Client: The target is a thermonuclease family protein from Gammaproteobacteria: MPVFSVTSIIDGDTFAVSPEWKWNGETGTRVRPAGYNAPDLHTAKEQKVKDALSKLINGQQVELRAAYKVDRGRLVCDVFVGSRNLAEFFPEY

My starting antibody Fv, with heavy (HC) and light (LC) chains each numbered sequentially, is: VH: EVQLVESGAEVKKPGSSVKVSCKASGDSTNVYVDSWVRQAPGQGLEWMGGILPIFDTANYAQKFQGRVTITADESTSTAYMELSSLRSEDTAVYYCARSFLGKGPPASSGLFLAVWGQGTTVTVSS VL: QSALTQPASVSGSLGQSVTISCTGSSSDVERLLGVSWYQQHPGKAPNLMIYDSRRASGVSNRFSGSKSGNTASLTISGLQAEDEADYYCSSDLFKLTMVFGGGTKLTVL

Structure prediction before any mutation:
């Protein structure tokens, strides 16, 4: 997949991109990076993860690689920031 | 612009520990990693480990695993490196250095050490 | 042993160009990732010169970096006396870790 611009951070494991991604006949704007889990919604830990994700990628370009599925309108895929998989920045939760 | 200032020189006996501090000043809104790099007399640079304070996550070079602890206190903008069970070969200059992540197009994910402290000399002798 | 190999020394005359190589020599660095170059004058802290083939802020355009396969290169054109220093490459590794090369002493003749 080509390079995409991150337009907003929705929560600790979901962000929006432009232009729309296309995969297996589906299209959308939401992406769920593979390889890490966000803490439960409405926790202090989830807000910390969301803030970190925003500082790392909001308004930046990312590469969407190795798409696995579409889940509730989100493309589940590997997300790369330069040479690193985004999941590398997050501790195990 | 960020500046890093390290604590003063230390003389230690074998078997003891040393804790070096690195205080940051200046504005930064970036996600950052603070690394510790040492240099023994006449030797090259050796990366010891680094901390990503937003997650309180530290990673270490395998050589130092088990002897080094890197921590951060965001409220004082200070990172710490503690090296235990000191030996004479631990005599070196210890640098802190900062990498900025996610800044600029394209986004950076590399551990490029953009800002360096002045270095702290640690001498281990009996 | 370092996973990154640099020549121990290089030399050049004033006004010449020199190239310092940095080669990955293990499975962990077969493909160089996130390469950076540092200059260190005696008694001083290292200084970032190049990251991902880009010059750091304030670095002269006489310094350039490139990468091909498992070898990265730092080229210094128009050598000046103040370029005499030690030069280190670095490469990113997994889990937000990194490694330095062994260093190269540049002598300006």
């Amino acid at each position: 997949m080509p390079v995409f611009s991150v337009t907003s951070i929705i929560d600790g494991d979901t962000f929006a991109v432009s232009p729309e991604w296309k995969w297996n006949g589906e299209t959308g704007t939401r992406v769920r990076p593979a390889g890490y889990n966000a803490p439960d919604l409405h926790t202090a830990k989830e807000q910390k993860v969301k803030d970190a994700l925003s500082k790392l990628i909001n308004g930046q370009q990312v590469e969407l690689r190795a798409a696995y599925k579409v889940d509730r309108g989100r493309l589940v895929c590997d997300v790369f920031v330069g040479s690193r998989n985004l999941a590398e920045f997050f501790p195990e939760y | 612009e960020v500046q890093l200032v390290e604590s003063g020189a230390e003389v230690k006996k074998p078997g003891s520990s040393v804790k070096v501090s690195c205080k940051a000043s200046g504005d930064s809104t970036n996600v950052y990693v603070d690394s510790w790099v040492r240099q023994a007399p006449g030797q090259g640079l050796e990366w010891m480990g680094g901390i990503l304070p937003i997650f309180d996550t530290a990673n270490y070079a395998q050589k130092f695993q088990g002897r080094v602890t890197i921590t951060a206190d965001e409220s004082t903008s200070t990172a710490y490196m503690e090296l235990s069970s000191l030996r004479s070969e631990d005599t070196a200059v210890y640098y802190c250095a900062r990498s900025f992540l996610g800044k600029g197009p394209p986004a950076s994910s590399g551990l490029f050490l953009a800002v360096w402290g002045q270095g702290t000399t640690v001498t281990v002798s009996s | 042993q370092s996973a990154l190999t640099q020549p121990a020394s290089v030399s050049g005359s004033l006004g010449q160009s020199v190239t310092i190589s940095c080669t990955g020599s293990s499975s962990d660095v077969e493909r160089l990732l996130g390469v950076s170059w540092y200059q260190q004058h005696p008694g001083k802290a290292p200084n970032l010169m190049i990251y991902d083939s880009r010059r750091a802020s304030g670095v002269s355009n006489r310094f350039s970096g490139s990468k091909s396969g498992n070898t990265a290169s730092l080229t210094i054109s128009g050598l000046q006396a103040e370029d005499e220093a030690d030069y280190y490459c670095s490469s990113d590794l997994f889990k937000l870790t990194m490694v330095f090369g062994g260093g190269t002493k540049l002598t300006v003749l």

Consultant: Every structure and binding outcome here is predicted rather than measured.

Client: Tell me what HC phenylalanine 55 to histidine does to affinity.

Consultant: It lowers predicted affinity. In CDR-H2, Phe55 rests against the target's helical Val49 and Ala52, plus Phe89, Phe90 and Pro91. The mutant cannot be placed reliably, perhaps because histidine is too polar for that hydrophobic patch.

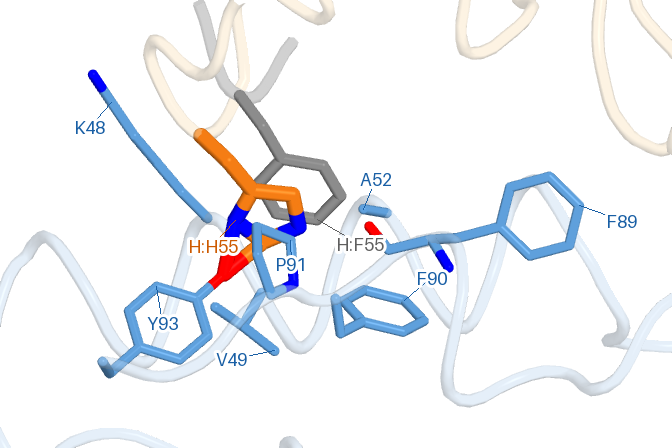
HC phenylalanine 55 (gray) to histidine (orange), with target residues in blue, including Val49, Ala52, Phe89 and Phe90. Here and below, any dashes link polar atoms that lie close in one sampled model; only those that persist from model to model count as bonds in the text.

Client: Would you expect HC glycine 102 to valine to help engage the target?

Consultant: No, predicted engagement seems unaffected. This CDR-H3 glycine grazes target Lys55, Leu56 and Gln60, while valine finds no lasting partner. HC Phe55 meanwhile trades target Val49 for Leu56.

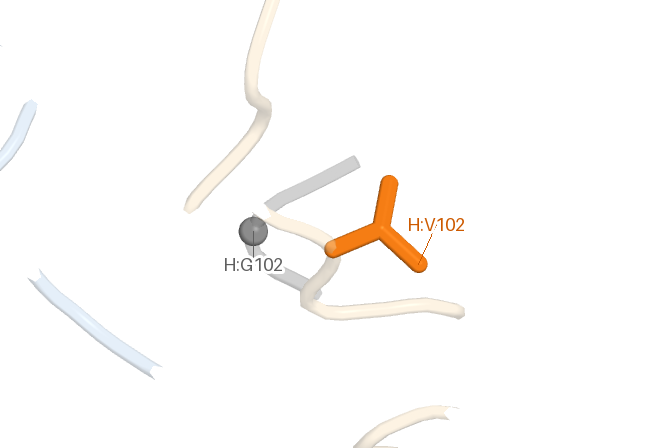
HC glycine 102 to valine, with the old binder overlaid on the new pose and no target residue close enough to draw.

Client: I'm considering ordering HC alanine 107 to glutamate. Does it bind better or worse than the running best?

Consultant: Neither, it's predicted to be about the same. Ala107 in CDR-H3 only brushes target Gln60 and Val81, and glutamate makes no steady contact. HC Ser109 loses its hydrogen bond to the target's Arg84 backbone, apparently at little cost.

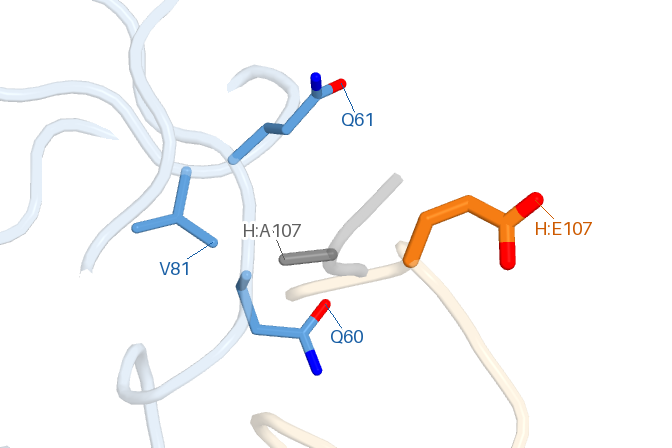
HC alanine 107 to glutamate, with target Gln60, Gln61 and Val81.

Client: True or false: HC glycine 104 to asparagine would favor binding.

Consultant: False; modelled binding is essentially unaffected. Neither residue holds onto the target from this CDR-H3 position, and the same HC Ser109 bond drops out.

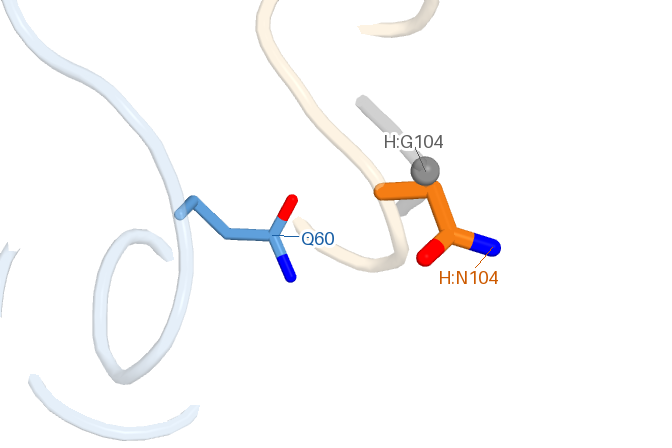
HC glycine 104 to asparagine, with target Gln60.

Client: Does HC alanine 107 to histidine impair binding?

Consultant: No, predicted binding is left intact. Like glutamate, histidine finds no stable partner. Elsewhere, the HC Thr29 backbone gains a hydrogen bond to target Lys55, HC Val31 meets target Ala52, and HC Lys103 meets target Asn58, while that Ser109 bond is lost. Extra contacts need not mean a better design.

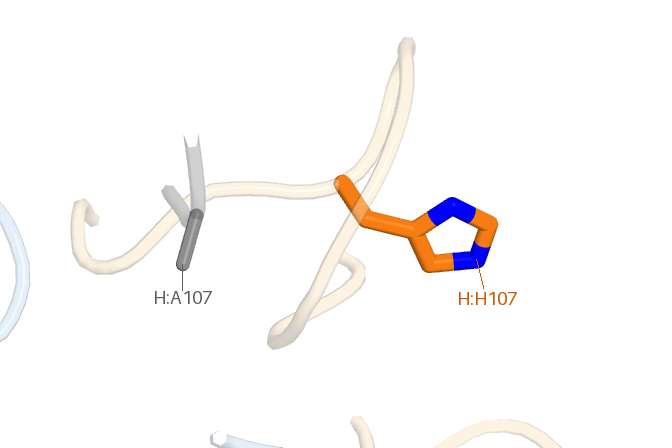
HC alanine 107 to histidine, with the old binder overlaid on the new pose and no target residue within drawing range.

Client: What does HC phenylalanine 55 to glutamine do to affinity?

Consultant: It lowers computed affinity, so the starting design remains the running best. Phenylalanine's hydrophobic packing gives way to an uncertain binding arrangement. As with histidine, a polar side chain seems a poor match for this patch.

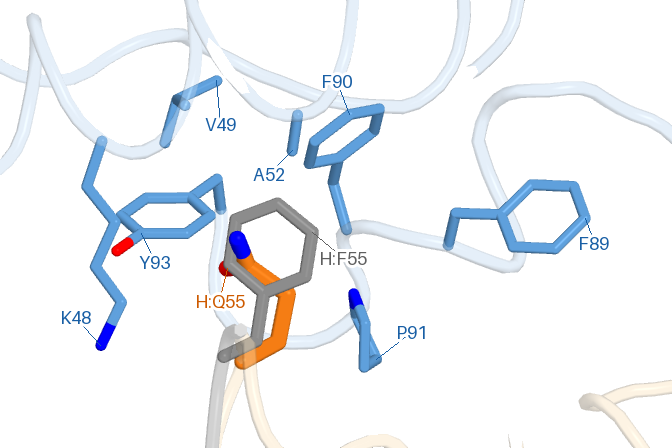
HC phenylalanine 55 to glutamine, with target residues including Val49, Ala52, Phe89 and Phe90.

Client: Would you expect LC phenylalanine 94 to serine to help?

Consultant: Yes, it's predicted to help, and this mutant becomes the running best. Both residues merely skim target Arg84 and Glu88 from CDR-L3. HC Lys103 picks up target Asn58, and HC Ser109 loses its bond to the target's Arg84 backbone. Both shifts also accompany histidine at HC 107 without benefit, so the contacts don't explain the gain.

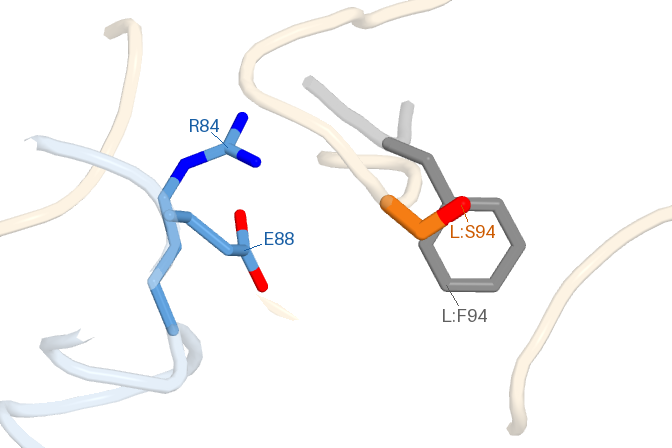
LC phenylalanine 94 to serine, with target Arg84 and Glu88.

Client: If I order LC aspartate 92 to alanine, does it bind better or worse than the running best?

Consultant: Far worse; predicted binding drops sharply. Asp92 in CDR-L3 hydrogen-bonds to target Ser83 and lies against Arg84, forming a salt bridge. Alanine offers neither charge nor side-chain hydrogen bonding, which may be why the mutant has no dependable placement.

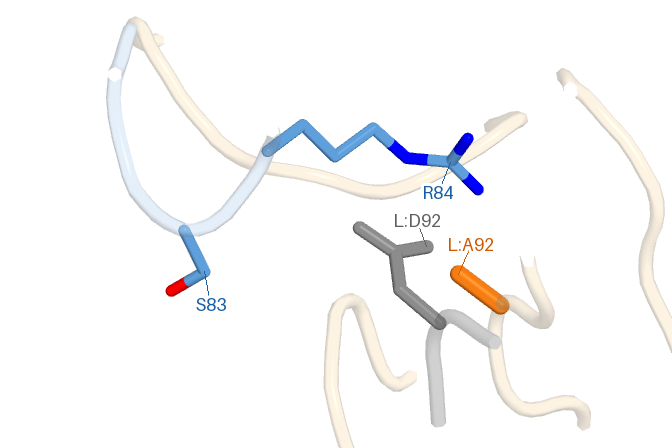
LC aspartate 92 to alanine, with target Ser83 and Arg84.

Client: True or false: LC aspartate 92 to glutamine would favor binding.

Consultant: False; it's expected to disfavor binding strongly, and how the mutant sits is unclear. Glutamine can hydrogen-bond but is longer and neutral, suggesting that polarity alone cannot replace the charge pairing with target Arg84.

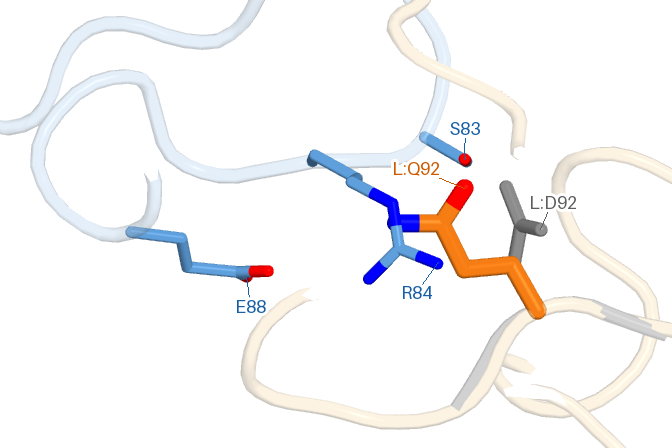
LC aspartate 92 to glutamine, with the mutant overlaid on the earlier pose beside target Ser83, Arg84 and Glu88.

Client: Does LC aspartate 92 to tyrosine impair binding?

Consultant: Yes, modelled binding is impaired. Tyrosine still leans on target Arg84 and hydrogen-bonds to Glu88, but gives up the salt bridge and the Ser83 bond. The binder shifts, and HC Lys103 loses target Lys55 and Asn58. Tyrosine's own contacts may partly compensate, since it costs less than alanine or glutamine.

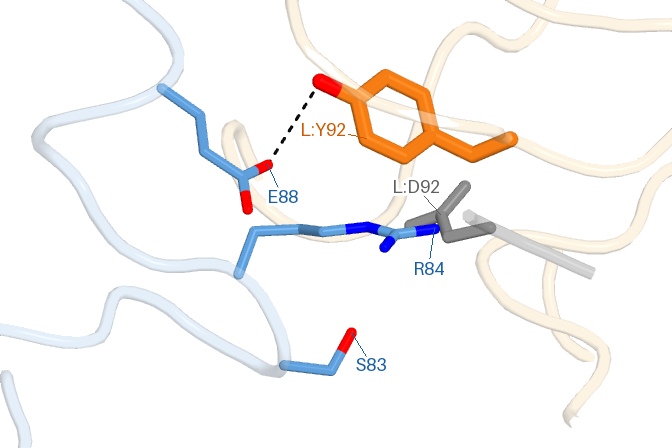
LC aspartate 92 to tyrosine, with target Ser83, Arg84 and Glu88.

Client: Tell me what HC leucine 52 to tryptophan does to affinity.

Consultant: It greatly lowers predicted affinity. Leu52 in CDR-H2 lightly touches target Phe89, and with tryptophan no convincing complex emerges. The bulky indole plausibly crowds the patch that HC Phe55 also uses.

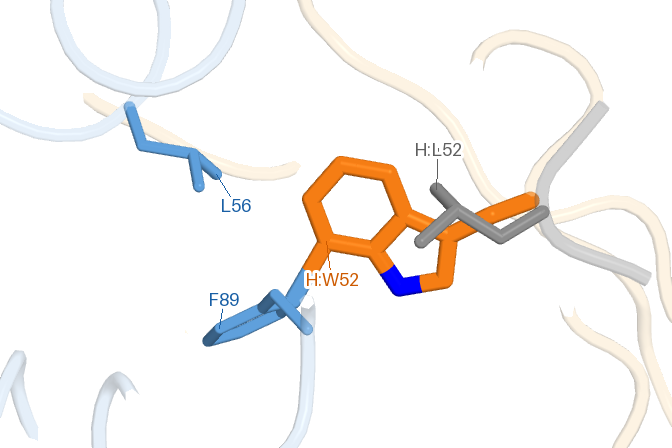
HC leucine 52 to tryptophan, with target Leu56 and Phe89.

Client: Would you expect HC valine 33 to leucine to help engagement?

Consultant: Yes, it should help by prediction, and it joins LC Ser94 in the running best. Neither residue steadily contacts the target from this CDR-H1 position. HC Lys103 loses target Lys55 and Asn58, and HC Ala107 loses target Gln60, so the contacts don't account for the improvement. Leucine might support the binder's own loops better, but that is conjecture.

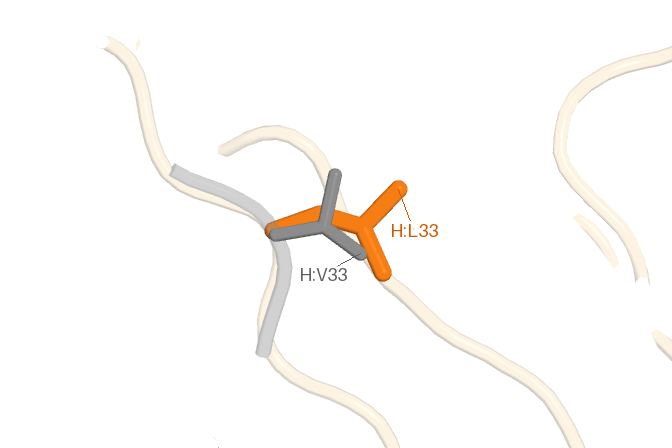
HC valine 33 to leucine, with no target residue near enough to show.

Client: I'm weighing HC phenylalanine 55 to isoleucine. Better or worse than the running best?

Consultant: Worse; computed binding drops. Isoleucine keeps target Lys48, Val49 and Phe90 and adds Tyr93, but lets go of Ala52, Phe89 and Pro91. HC Ile54 gains target Lys55 but loses its backbone hydrogen bond to Lys48, and HC Ser109 stops pressing on target Val81. Hydrophobicity alone seems insufficient; the flat ring's shape probably matters.

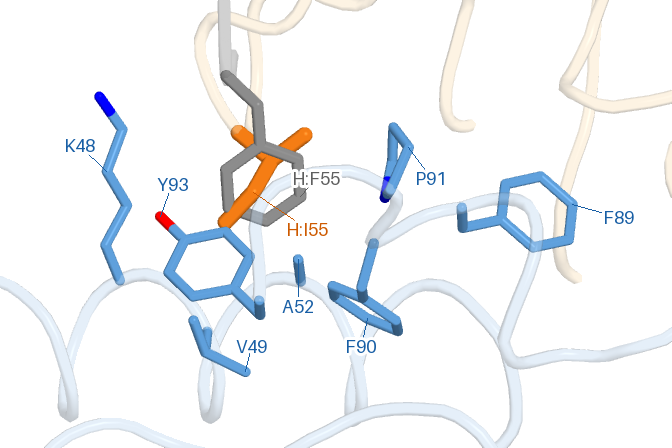
HC phenylalanine 55 to isoleucine, with target residues including Lys48, Val49, Phe90 and Tyr93.

Client: True or false: HC leucine 101 to phenylalanine would favor binding.

Consultant: True, by a large predicted margin, and the mutation enters the running best. Both side chains sit against target Phe89 from CDR-H3. The partner is unchanged, so the gain may reflect a snugger fit between two aromatic rings.

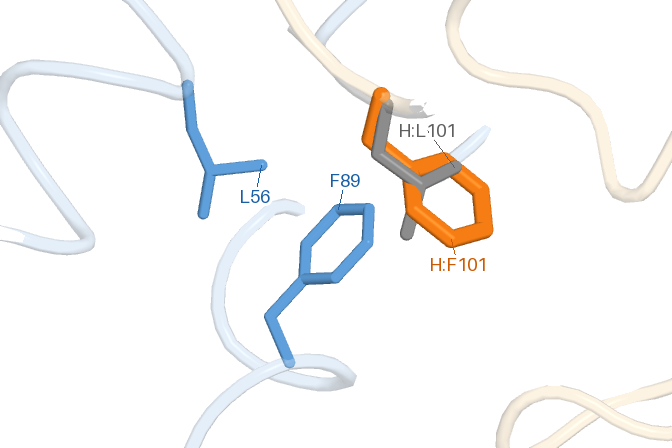
HC leucine 101 to phenylalanine, with target Leu56 and Phe89.

Client: Does HC phenylalanine 55 to tyrosine impair binding?

Consultant: Yes, predicted binding is severely impaired. Tyrosine retains target Val49, Phe90 and Pro91 but loses Lys48, Ala52 and Phe89, and HC Ile54 also parts from Ala52. The added hydroxyl probably fits badly in these nonpolar surroundings and displaces the ring.

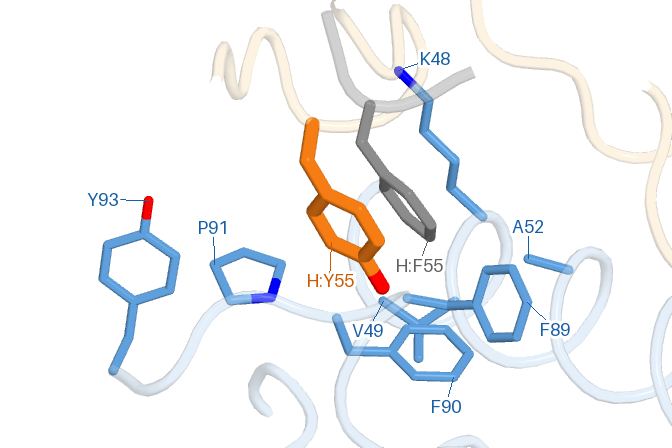
HC phenylalanine 55 to tyrosine, with target residues including Val49, Ala52, Phe89 and Pro91.

Client: On this running best, what does LC aspartate 92 to glutamine do to affinity?

Consultant: It again lowers predicted affinity steeply. The salt bridge to target Arg84 becomes a hydrogen bond, and a new contact between LC Leu96 and target Glu88 doesn't make up for it. The charge appears to matter even with the improved HC.

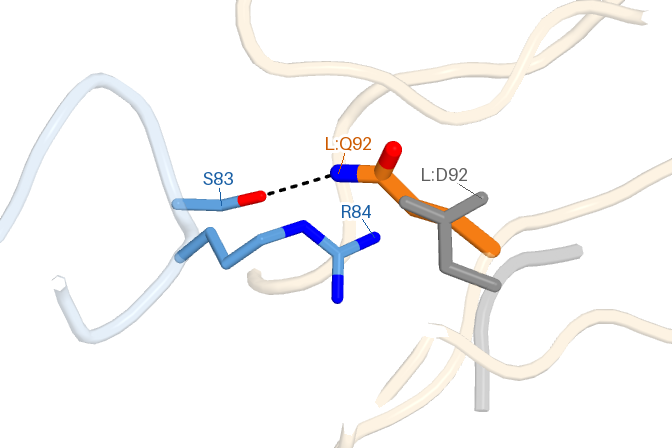
LC aspartate 92 to glutamine, with target Ser83 and Arg84.

Client: Which design comes out best overall?

Consultant: The one combining LC phenylalanine 94 to serine, HC valine 33 to leucine and HC leucine 101 to phenylalanine. It is predicted to bind far better than the start, with a confidently modelled interface. Its sequence is: VH: EVQLVESGAEVKKPGSSVKVSCKASGDSTNVYLDSWVRQAPGQGLEWMGGILPIFDTANYAQKFQGRVTITADESTSTAYMELSSLRSEDTAVYYCARSFFGKGPPASSGLFLAVWGQGTTVTVSS VL: QSALTQPASVSGSLGQSVTISCTGSSSDVERLLGVSWYQQHPGKAPNLMIYDSRRASGVSNRFSGSKSGNTASLTISGLQAEDEADYYCSSDLSKLTMVFGGGTKLTVL

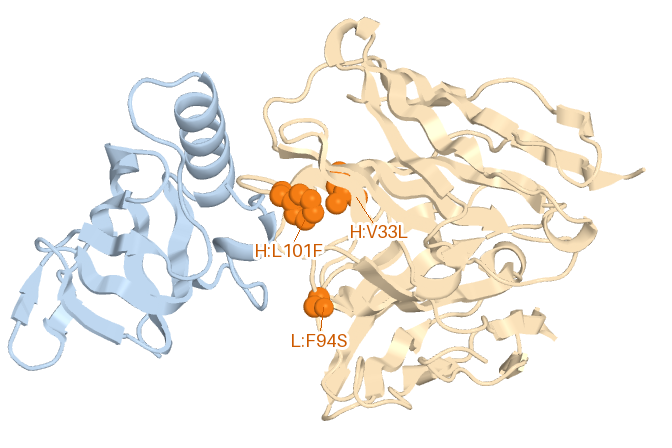
The whole final complex, with the target pale blue, the binder pale orange and side chains that differ from the start as orange spheres.

Client: What does this target want from a binder?

Consultant: The predictions favor closely fitted nonpolar side chains around target Phe89 and the helix bearing Val49 and Ala52. That means phenylalanine at HC 55 and HC 101, supported by HC Val31, Leu52 and Ile54. They also favor a negative charge facing target Arg84, supplied by LC Asp92. Around these, LC Leu96 spans target Arg84 and Phe89, HC Ser109 hydrogen-bonds to target Val81 and Arg84, and the LC Lys95 backbone bonds to target Glu88. Serine at LC 94 and leucine at HC 33 are preferred for less evident reasons.

The mutations at HC 102, 104 and 107 make little predicted difference. What the predictions advise against is a neutral residue at LC 92, tryptophan's bulk at HC 52, and a polar, branched or hydroxyl-bearing substitute for HC Phe55.